A tyrosine on a helix of phosphoribosylglycinamide formyltransferase stood out at this binding site, with an aspartate on one side and basic side chains on the other. A 64-residue minibinder was modelled against this surface, and a script chose mutations to try on the best design so far, called the parent sequence. Every structure and binding outcome here came from computation, with nothing measured in the lab.

Target: MNKKVYKIAIFASGSGTNAENMIRYFKGHDFIEVAVVVSNNPDAYALKRAEKENVPAVVMDKSFRNSEERVMELMRQFDIHFIVLAGYLLLIPQWLTRQFEKRIVNIHPALLPHFGGKGMYGDHVHEAVIKSGEKKSGITIHYVNEKYDQGDIIFQAECPVLSDDTPQSLAKRIHELEYRHFPPIVEKIILE

Starting binder: MILKYKGFELYFDKDNKVKLFGLIYKLNDDGTFTVYEDGSKETKTVTYEQFLNVLEDYIESLKR

This is the structural model for those sequences.
């Protein structure tokens, strides 16, 4: 029986701790490989984390990411099957969502549809959750379609919001959920 | 401090720092920026032009 190896591109704009965790999870995996980490931001630590793990790292500046020809060539060069958005904060163009229908997923550090939408990323989400008085927070893993923030939900996990939480302590608890759930969910989606 | 760029106002804190994409950009006396993330010993120095390129992406991210 011939093995097919599914190649992932991870897109990230900043720290890249989820990218690093996913690279490590799939290291030595028989059927799935993280083939490239892509960032719009040349300062993103995600790029350094990828290089440290011997995964190719690519910067897509504005002219690059707005060129269907150049982006699709990058996808072909790495034989990309699946795109994982892990802290990538720019819109995915429609021509990319059409080419990768049901093959782009994102992780959001809240229980969508709550605390989603414009400006809701990183610590801003946790600040809003704490201000709201909510007793629960969590993560949402979802498909990305032509309307980026409207894709079907794949998985959610909850955690408590404690009365003495800061945005930083809540963020740490959310990161634990992300590290635990994101790679296995991606694995399940690809291999189903 | 307030930096005005293409109609956007960017507010620096009292230590001349701003956070873009989860990274801290500290403005230096010479007009460059020191870039780092919390808990990392590694830093990078970027030019004002390089900073503006990141700022443009950040402004774009606010529109999604």
């Amino acid at each position: 029986m011939n093995k097919k190896v599914y190649k992932i591109a991870i897109f990230a704009s900043g720290s890249g701790t989820n990218a690093e965790n996913m690279i490590r999870y799939f290291k030595g995996h028989d059927f799935i490989e993280v083939a490239v980490v892509v960032s719009n931001n040349p300062d993103a630590y995600a790029l350094k984390r990828a290089e440290k793990e011997n995964v190719p790292a690519v910067v897509m500046d504005k002219s690059f990411r707005n060129s269907e020809e150049r982006v699709m060539e990058l996808m072909r060069q790495f034989d990309i099957h699946f795109i994982v958005l892990a802290g990538y904060l720019l819109l995915i163009p429609q021509w990319l969502t059409r080419q990768f229908e049901k093959r782009i997923v994102n992780i959001h550090p809240a229980l969508l549809p709550h605390f989603g939408g414009k400006g809701m990323y990183g610590d801003h989400v946790h600040e809003a959750v704490i201000k709201s008085g909510e007793k629960k927070s969590g993560i949402t893993i979802h498909y990305v379609n032509e309307k980026y923030d409207q894709g079907d939900i794949i998985f959610q996990a909850e955690c408590p919001v404690l009365s003495d939480d800061t945005p930083q302590s809540l963020a740490k608890r959310i990161h634990e959920l992300e590290y635990r759930h994101f790679p296995p969910i991606v694995e399940k989606i690809i291999l189903e | 401090m307030i930096l005005k760029y293409k109609g956007f106002e960017l507010y620096f804190d009292k230590d001349n720092k701003v956070k873009l994409f989860g990274l801290i950009y500290k403005l230096n006396d010479d007009g460059t920026f020191t870039v780092y993330e919390d808990g990392s010993k590694e830093t990078k120095t970027v030019t004002y032009e390089q900073f503006l390129n990141v700022l443009e992406d950040y402004i774009e991210s606010l529109k999604r």

In the starting model, the binder's strands and loops gathered around that tyrosine, Tyr45, and its neighbour Asp43. The binder's helix lay along target Asn40, Arg65, Leu89, Leu90 and Tyr121.

## Candidate 1: D57N+Y58F

On the binder's helix, Asp57 hydrogen-bonded to target Asn40 and formed a salt bridge with Arg65, while Tyr58 rested against target Tyr121 and hydrogen-bonded to it. D57N+Y58F was predicted to bind far worse. No reliable pose emerged. Losing the charge, the hydroxyl or both may have been responsible.

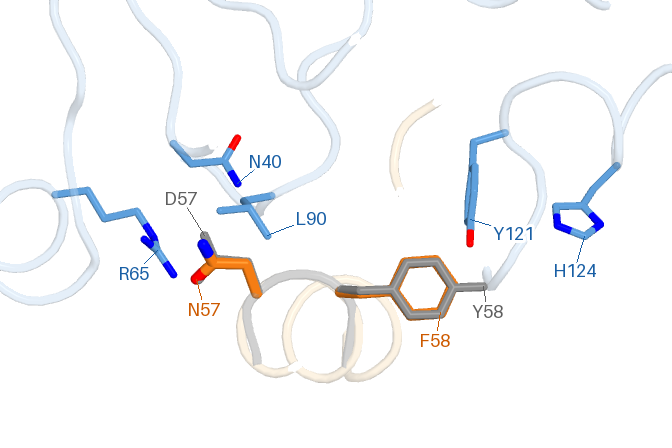
D57N+Y58F overlaid on the parent's pose near target Asn40, Arg65 and Tyr121, with old side chains gray, new ones orange and target residues blue. Each close-up shows one of several predicted models, with close polar atoms joined by dashes; the discussion ignores those that don't recur across predictions.

## Candidate 2: V35D

Binder Val35, on a strand, only grazed target Asp43 and Tyr45. With V35D, the modelled interaction got much weaker. The new aspartate hydrogen-bonded to Tyr45 but sat close to Asp43, which lost its hydrogen bond with binder Tyr25. Repulsion between the carboxylates probably outweighed the gains.

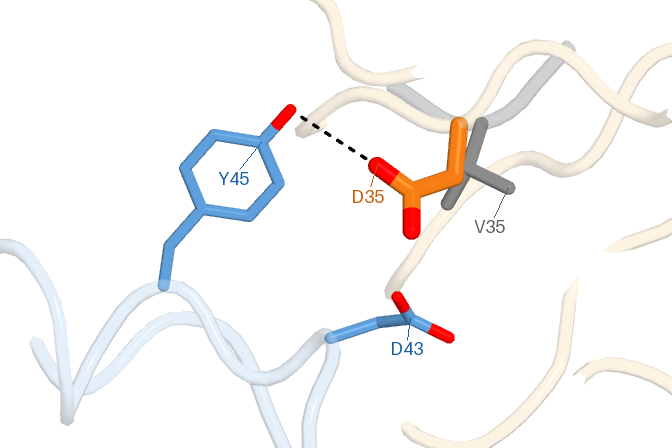
V35D beside target Asp43 and Tyr45.

## Candidate 3: L23A+S61K

L23A+S61K changed a strand leucine that lay against target Asp43 and Tyr45, and a helix serine that touched target Leu89. The pair was expected to reduce affinity sharply. The binder could not be placed with confidence. Alanine may have left a hollow, or lysine may have crowded Leu89.

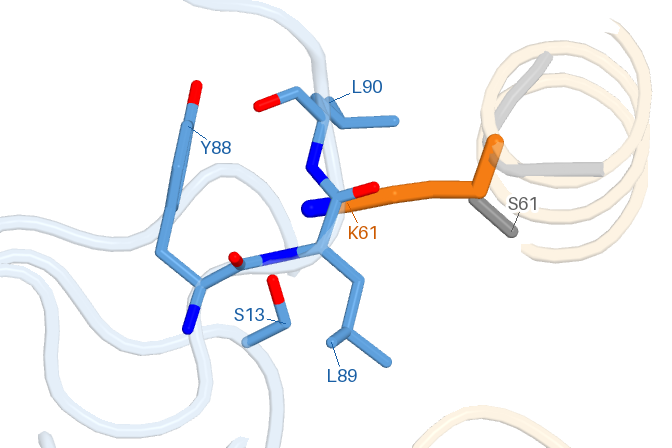
S61K overlaid on the parent's pose near target Ser13, Tyr88, Leu89 and Leu90.

## Candidate 4: V35Y

V35Y put an aromatic ring where valine had brushed target Asp43 and Tyr45. This candidate was predicted to bind worse. The ring settled against both residues, but binder Lys44 lost its salt bridge to Asp43 and its hydrogen bond to the backbone of target Pro42. The added bulk seemed to disturb a useful neighbour.

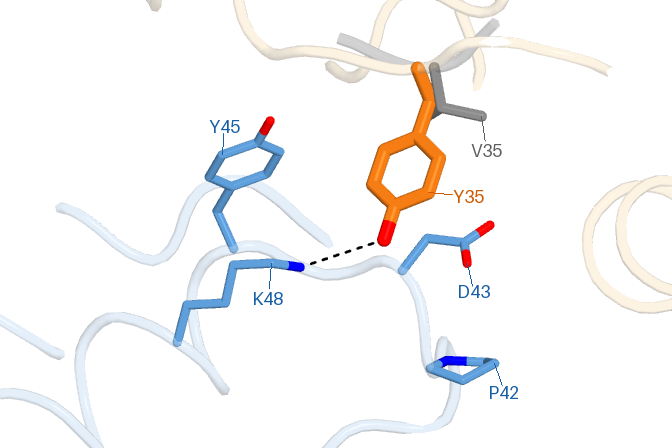
V35Y with target Pro42, Asp43, Tyr45 and Lys48.

## Candidate 5: Y25N

Binder Tyr25 reached from a strand to lean on target Asp43 and hydrogen-bond to it. Y25N greatly weakened the modelled interaction, leaving no trustworthy pose. Asparagine can also donate hydrogen bonds, but it probably lacked the reach and broad surface of tyrosine.

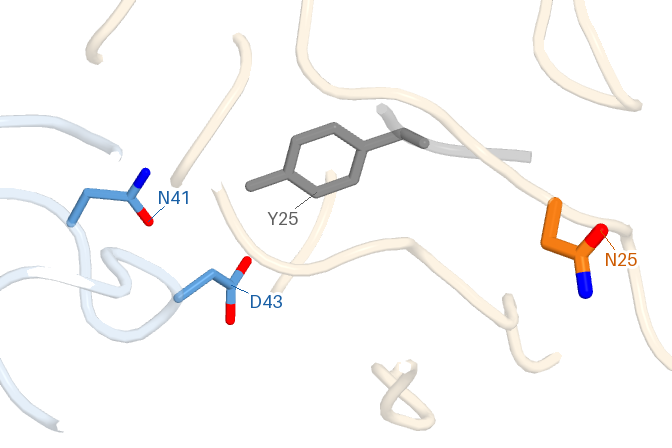
Y25N overlaid on the parent's pose near target Asn41 and Asp43.

## Candidate 6: E37P+E60T

Binder Glu37, in a loop, hydrogen-bonded to target Ser15, touched Tyr45 and paired with Arg49. On the binder's helix, Glu60 paired with target Arg65 and touched Leu90. E37P+E60T was expected to reduce affinity. Proline still met Tyr45 and threonine still met Leu90, but the salt bridges and the Ser15 bond vanished. Those polar contacts likely mattered, though each mutation's share was unclear.

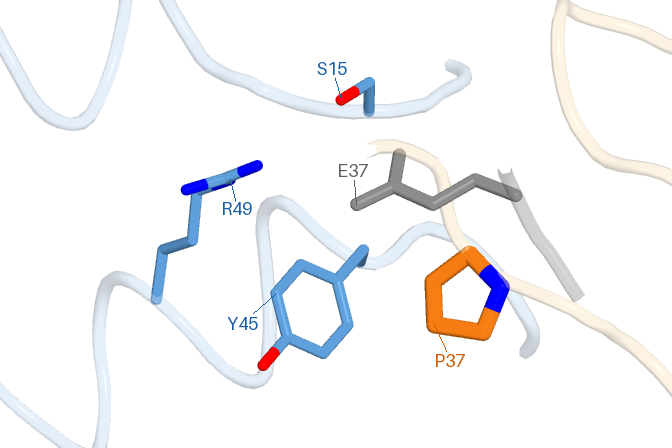
E37P with target Ser15, Tyr45 and Arg49.

## Candidate 7: S61A

S61A removed the hydroxyl from the helix serine facing target Leu89. The design was predicted to bind better and became the parent sequence. Ala61 touched the same leucine, so the contacts alone did not explain the gain. Plausibly, alanine suited both the helix and its nonpolar partner better than serine did.

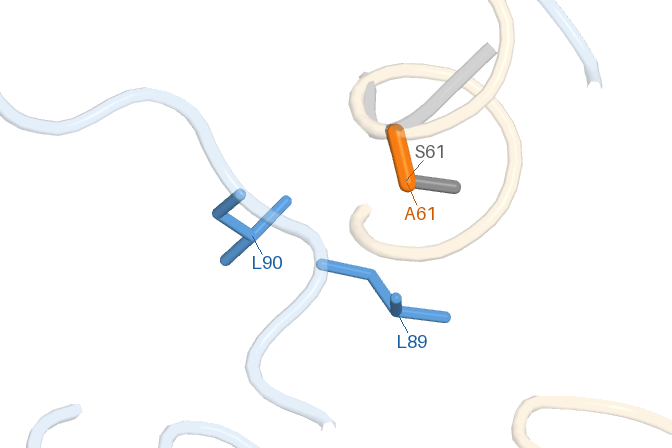
S61A beside target Leu89 and Leu90.

## Candidate 8: E42D+L62Y

In this parent, binder loop residue Glu42 made a backbone hydrogen bond with target Tyr45 and a salt bridge with Lys52, while binder Leu62, on the helix, lay against target Tyr121. The modelled interaction got stronger with E42D+L62Y, and both mutations were carried forward. Asp42 kept the backbone bond and nestled against target Lys48, pairing with its charge. Tyr62 only skimmed target Lys118, Gly119 and Tyr121. The shorter acid may have fitted better, but neither mutation was tried alone.

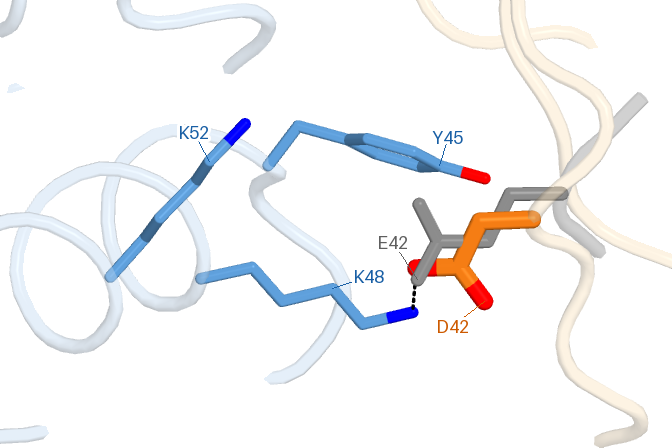
E42D with target Tyr45, Lys48 and Lys52.

## Candidate 9: F21A

From a binder loop, Phe21 pressed against target Ser13 and Leu89. A large drop in affinity was predicted for F21A. Alanine still reached both residues, but binder Tyr25 no longer leaned on target Asp43, nor binder Arg64 on Leu89. The ring probably filled space that a methyl group could not.

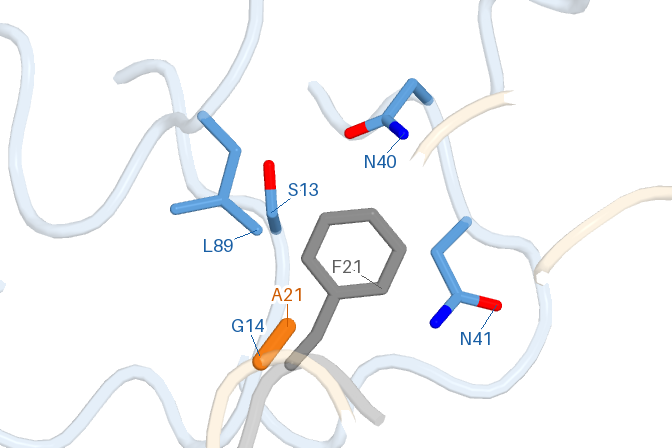
F21A among target Ser13, Asn41 and Leu89.

## Candidate 10: D42Y

D42Y replaced the aspartate that paired with target Lys48 and made a backbone bond with Tyr45. Predicted binding was essentially unchanged, and the parent sequence kept Asp42. The tyrosine preserved the backbone bond and lay against both residues, while binder Ser40 also came to touch Tyr45. Extra packing may have offset the missing salt bridge.

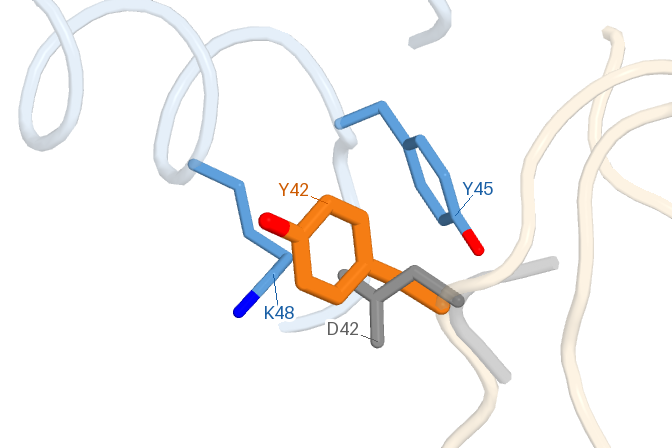
D42Y beside target Tyr45 and Lys48.

## Candidate 11: F21T

F21T swapped the ring touching target Ser13 and Leu89 for a small polar side chain. The modelled interaction became far weaker. Threonine stayed against Leu89 and hydrogen-bonded to target Asn41, but lost Ser13. As with alanine, missing nonpolar bulk was the likely cause.

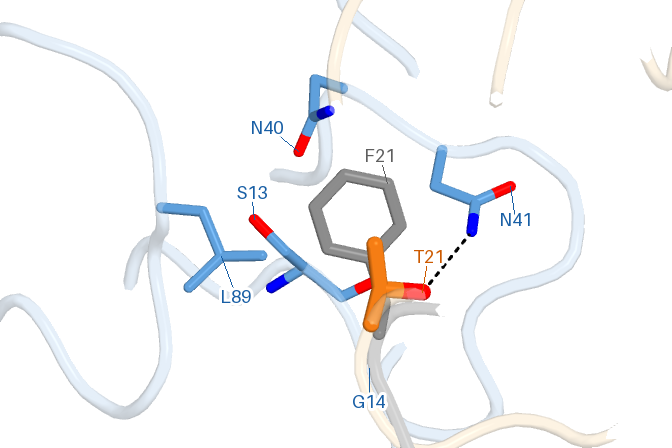
F21T among target Ser13, Asn41 and Leu89.

## Candidate 12: Y58F+Y62K

Binder Tyr58 rested on target Tyr121, and binder Tyr62 lightly met that residue and its loop. Y58F+Y62K was expected to reduce affinity greatly. Both new side chains lay against Tyr121, and although binder Asp42 eased away from target Lys48, the contacts explained little. Y58F had also featured in the first candidate, which cast suspicion on the missing hydroxyl without isolating it.

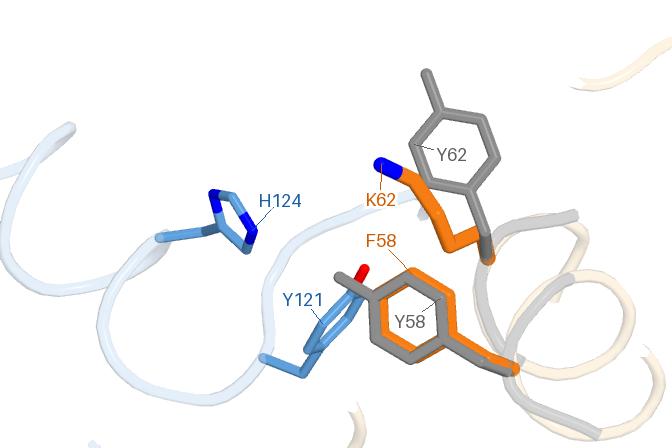
Y58F+Y62K near target Tyr121 and His124.

## Candidate 13: L23I

L23I moved a branch point in the binder side chain touching target Asp43 and Tyr45. It was expected to enhance affinity and joined the parent sequence. Ile23 fitted against target Gly14, Ala44 and Tyr45, although binder Asp42 lost its salt bridge to Lys48. Isoleucine's shape probably matched this patch better, and beta-branched residues generally suit strands.

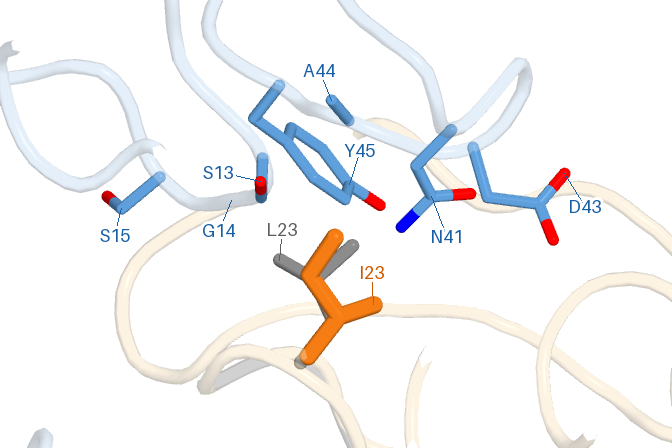
L23I with target Gly14, Asp43, Ala44 and Tyr45.

## Candidate 14: V35A

Binder Val35 now sat against target Asp43 and made a backbone hydrogen bond with Tyr45. Trimming it with V35A weakened the modelled interaction. Alanine scarcely reached Tyr45, and binder Ile23 lost touch with target Gly14. Alongside the aspartate and tyrosine results, this suggested a need for a medium-sized, uncharged side chain.

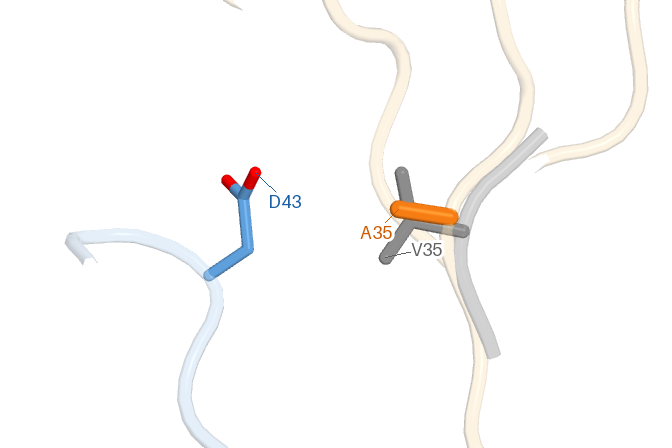
V35A beside target Asp43.

## Candidate 15: I23V+Y36A

I23V+Y36A shortened the isoleucine lying against target Gly14, Ala44 and Tyr45, along with a strand tyrosine that hardly met Tyr45. The result was predicted to bind worse. Val23 touched target Asp43 instead, and Ala36 remained peripheral. Hydrogen bonds from binder Glu37 to target Ser15 and from binder Tyr58 to target Tyr121 disappeared. Valine may have been too short, though removing Tyr36 could also have unsettled the binder.

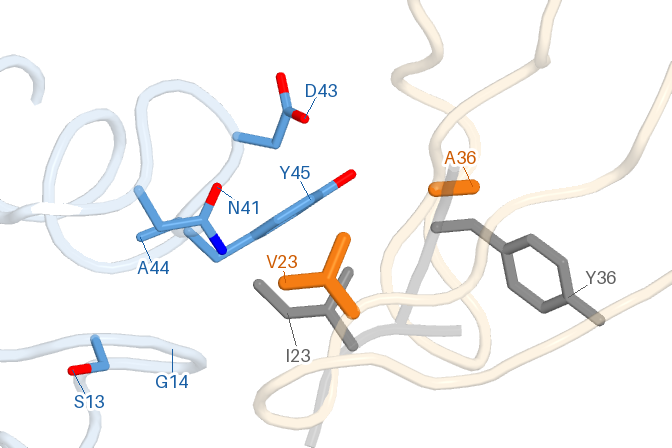
I23V+Y36A near target Gly14, Asp43, Ala44 and Tyr45.

## What the predictions favored

The best design carried L23I+E42D+S61A+L62Y. Its interface was confidently modelled, and it was predicted to bind far better than the starting binder.

Final binder: MILKYKGFELYFDKDNKVKLFGIIYKLNDDGTFTVYEDGSKDTKTVTYEQFLNVLEDYIEAYKR

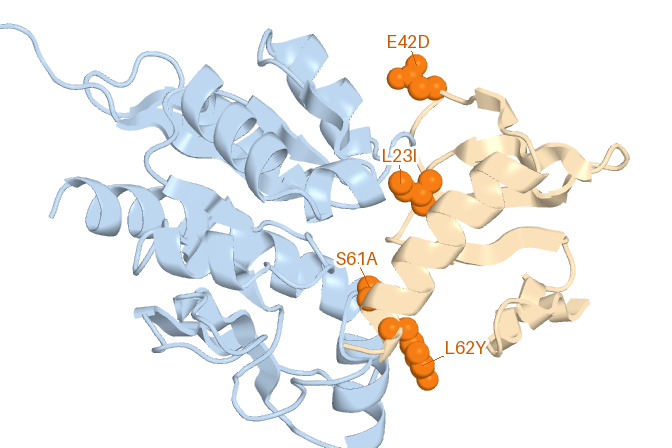
The final complex, with the target pale blue, the binder pale orange and side chains that differ from the start as orange spheres.

The predictions favored well-fitted nonpolar side chains on the binder: a large ring at 21 against target Ser13 and Leu89, isoleucine at 23 against Gly14, Ala44 and Tyr45, valine at 35 beside Asp43, and alanine at 61 against Leu89.

Around these, the preferred models met target Asp43 with binder Tyr25 and Lys44, and target Arg49 and Arg65 with acids at binder positions 37, 57 and 60. Binder tyrosines at 58 and 62 faced target Tyr121. Support for those acids and the helix tyrosines came only from paired mutations, and Lys44 was never varied. Binder position 42 was more tolerant, keeping its backbone bond with either an acid or tyrosine.

The changes to avoid, by these predictions, were shrinking binder positions 21, 25 or 35 (and possibly 23), placing an acid or a bulky ring at 35, and probably removing the charges that faced the target's arginines.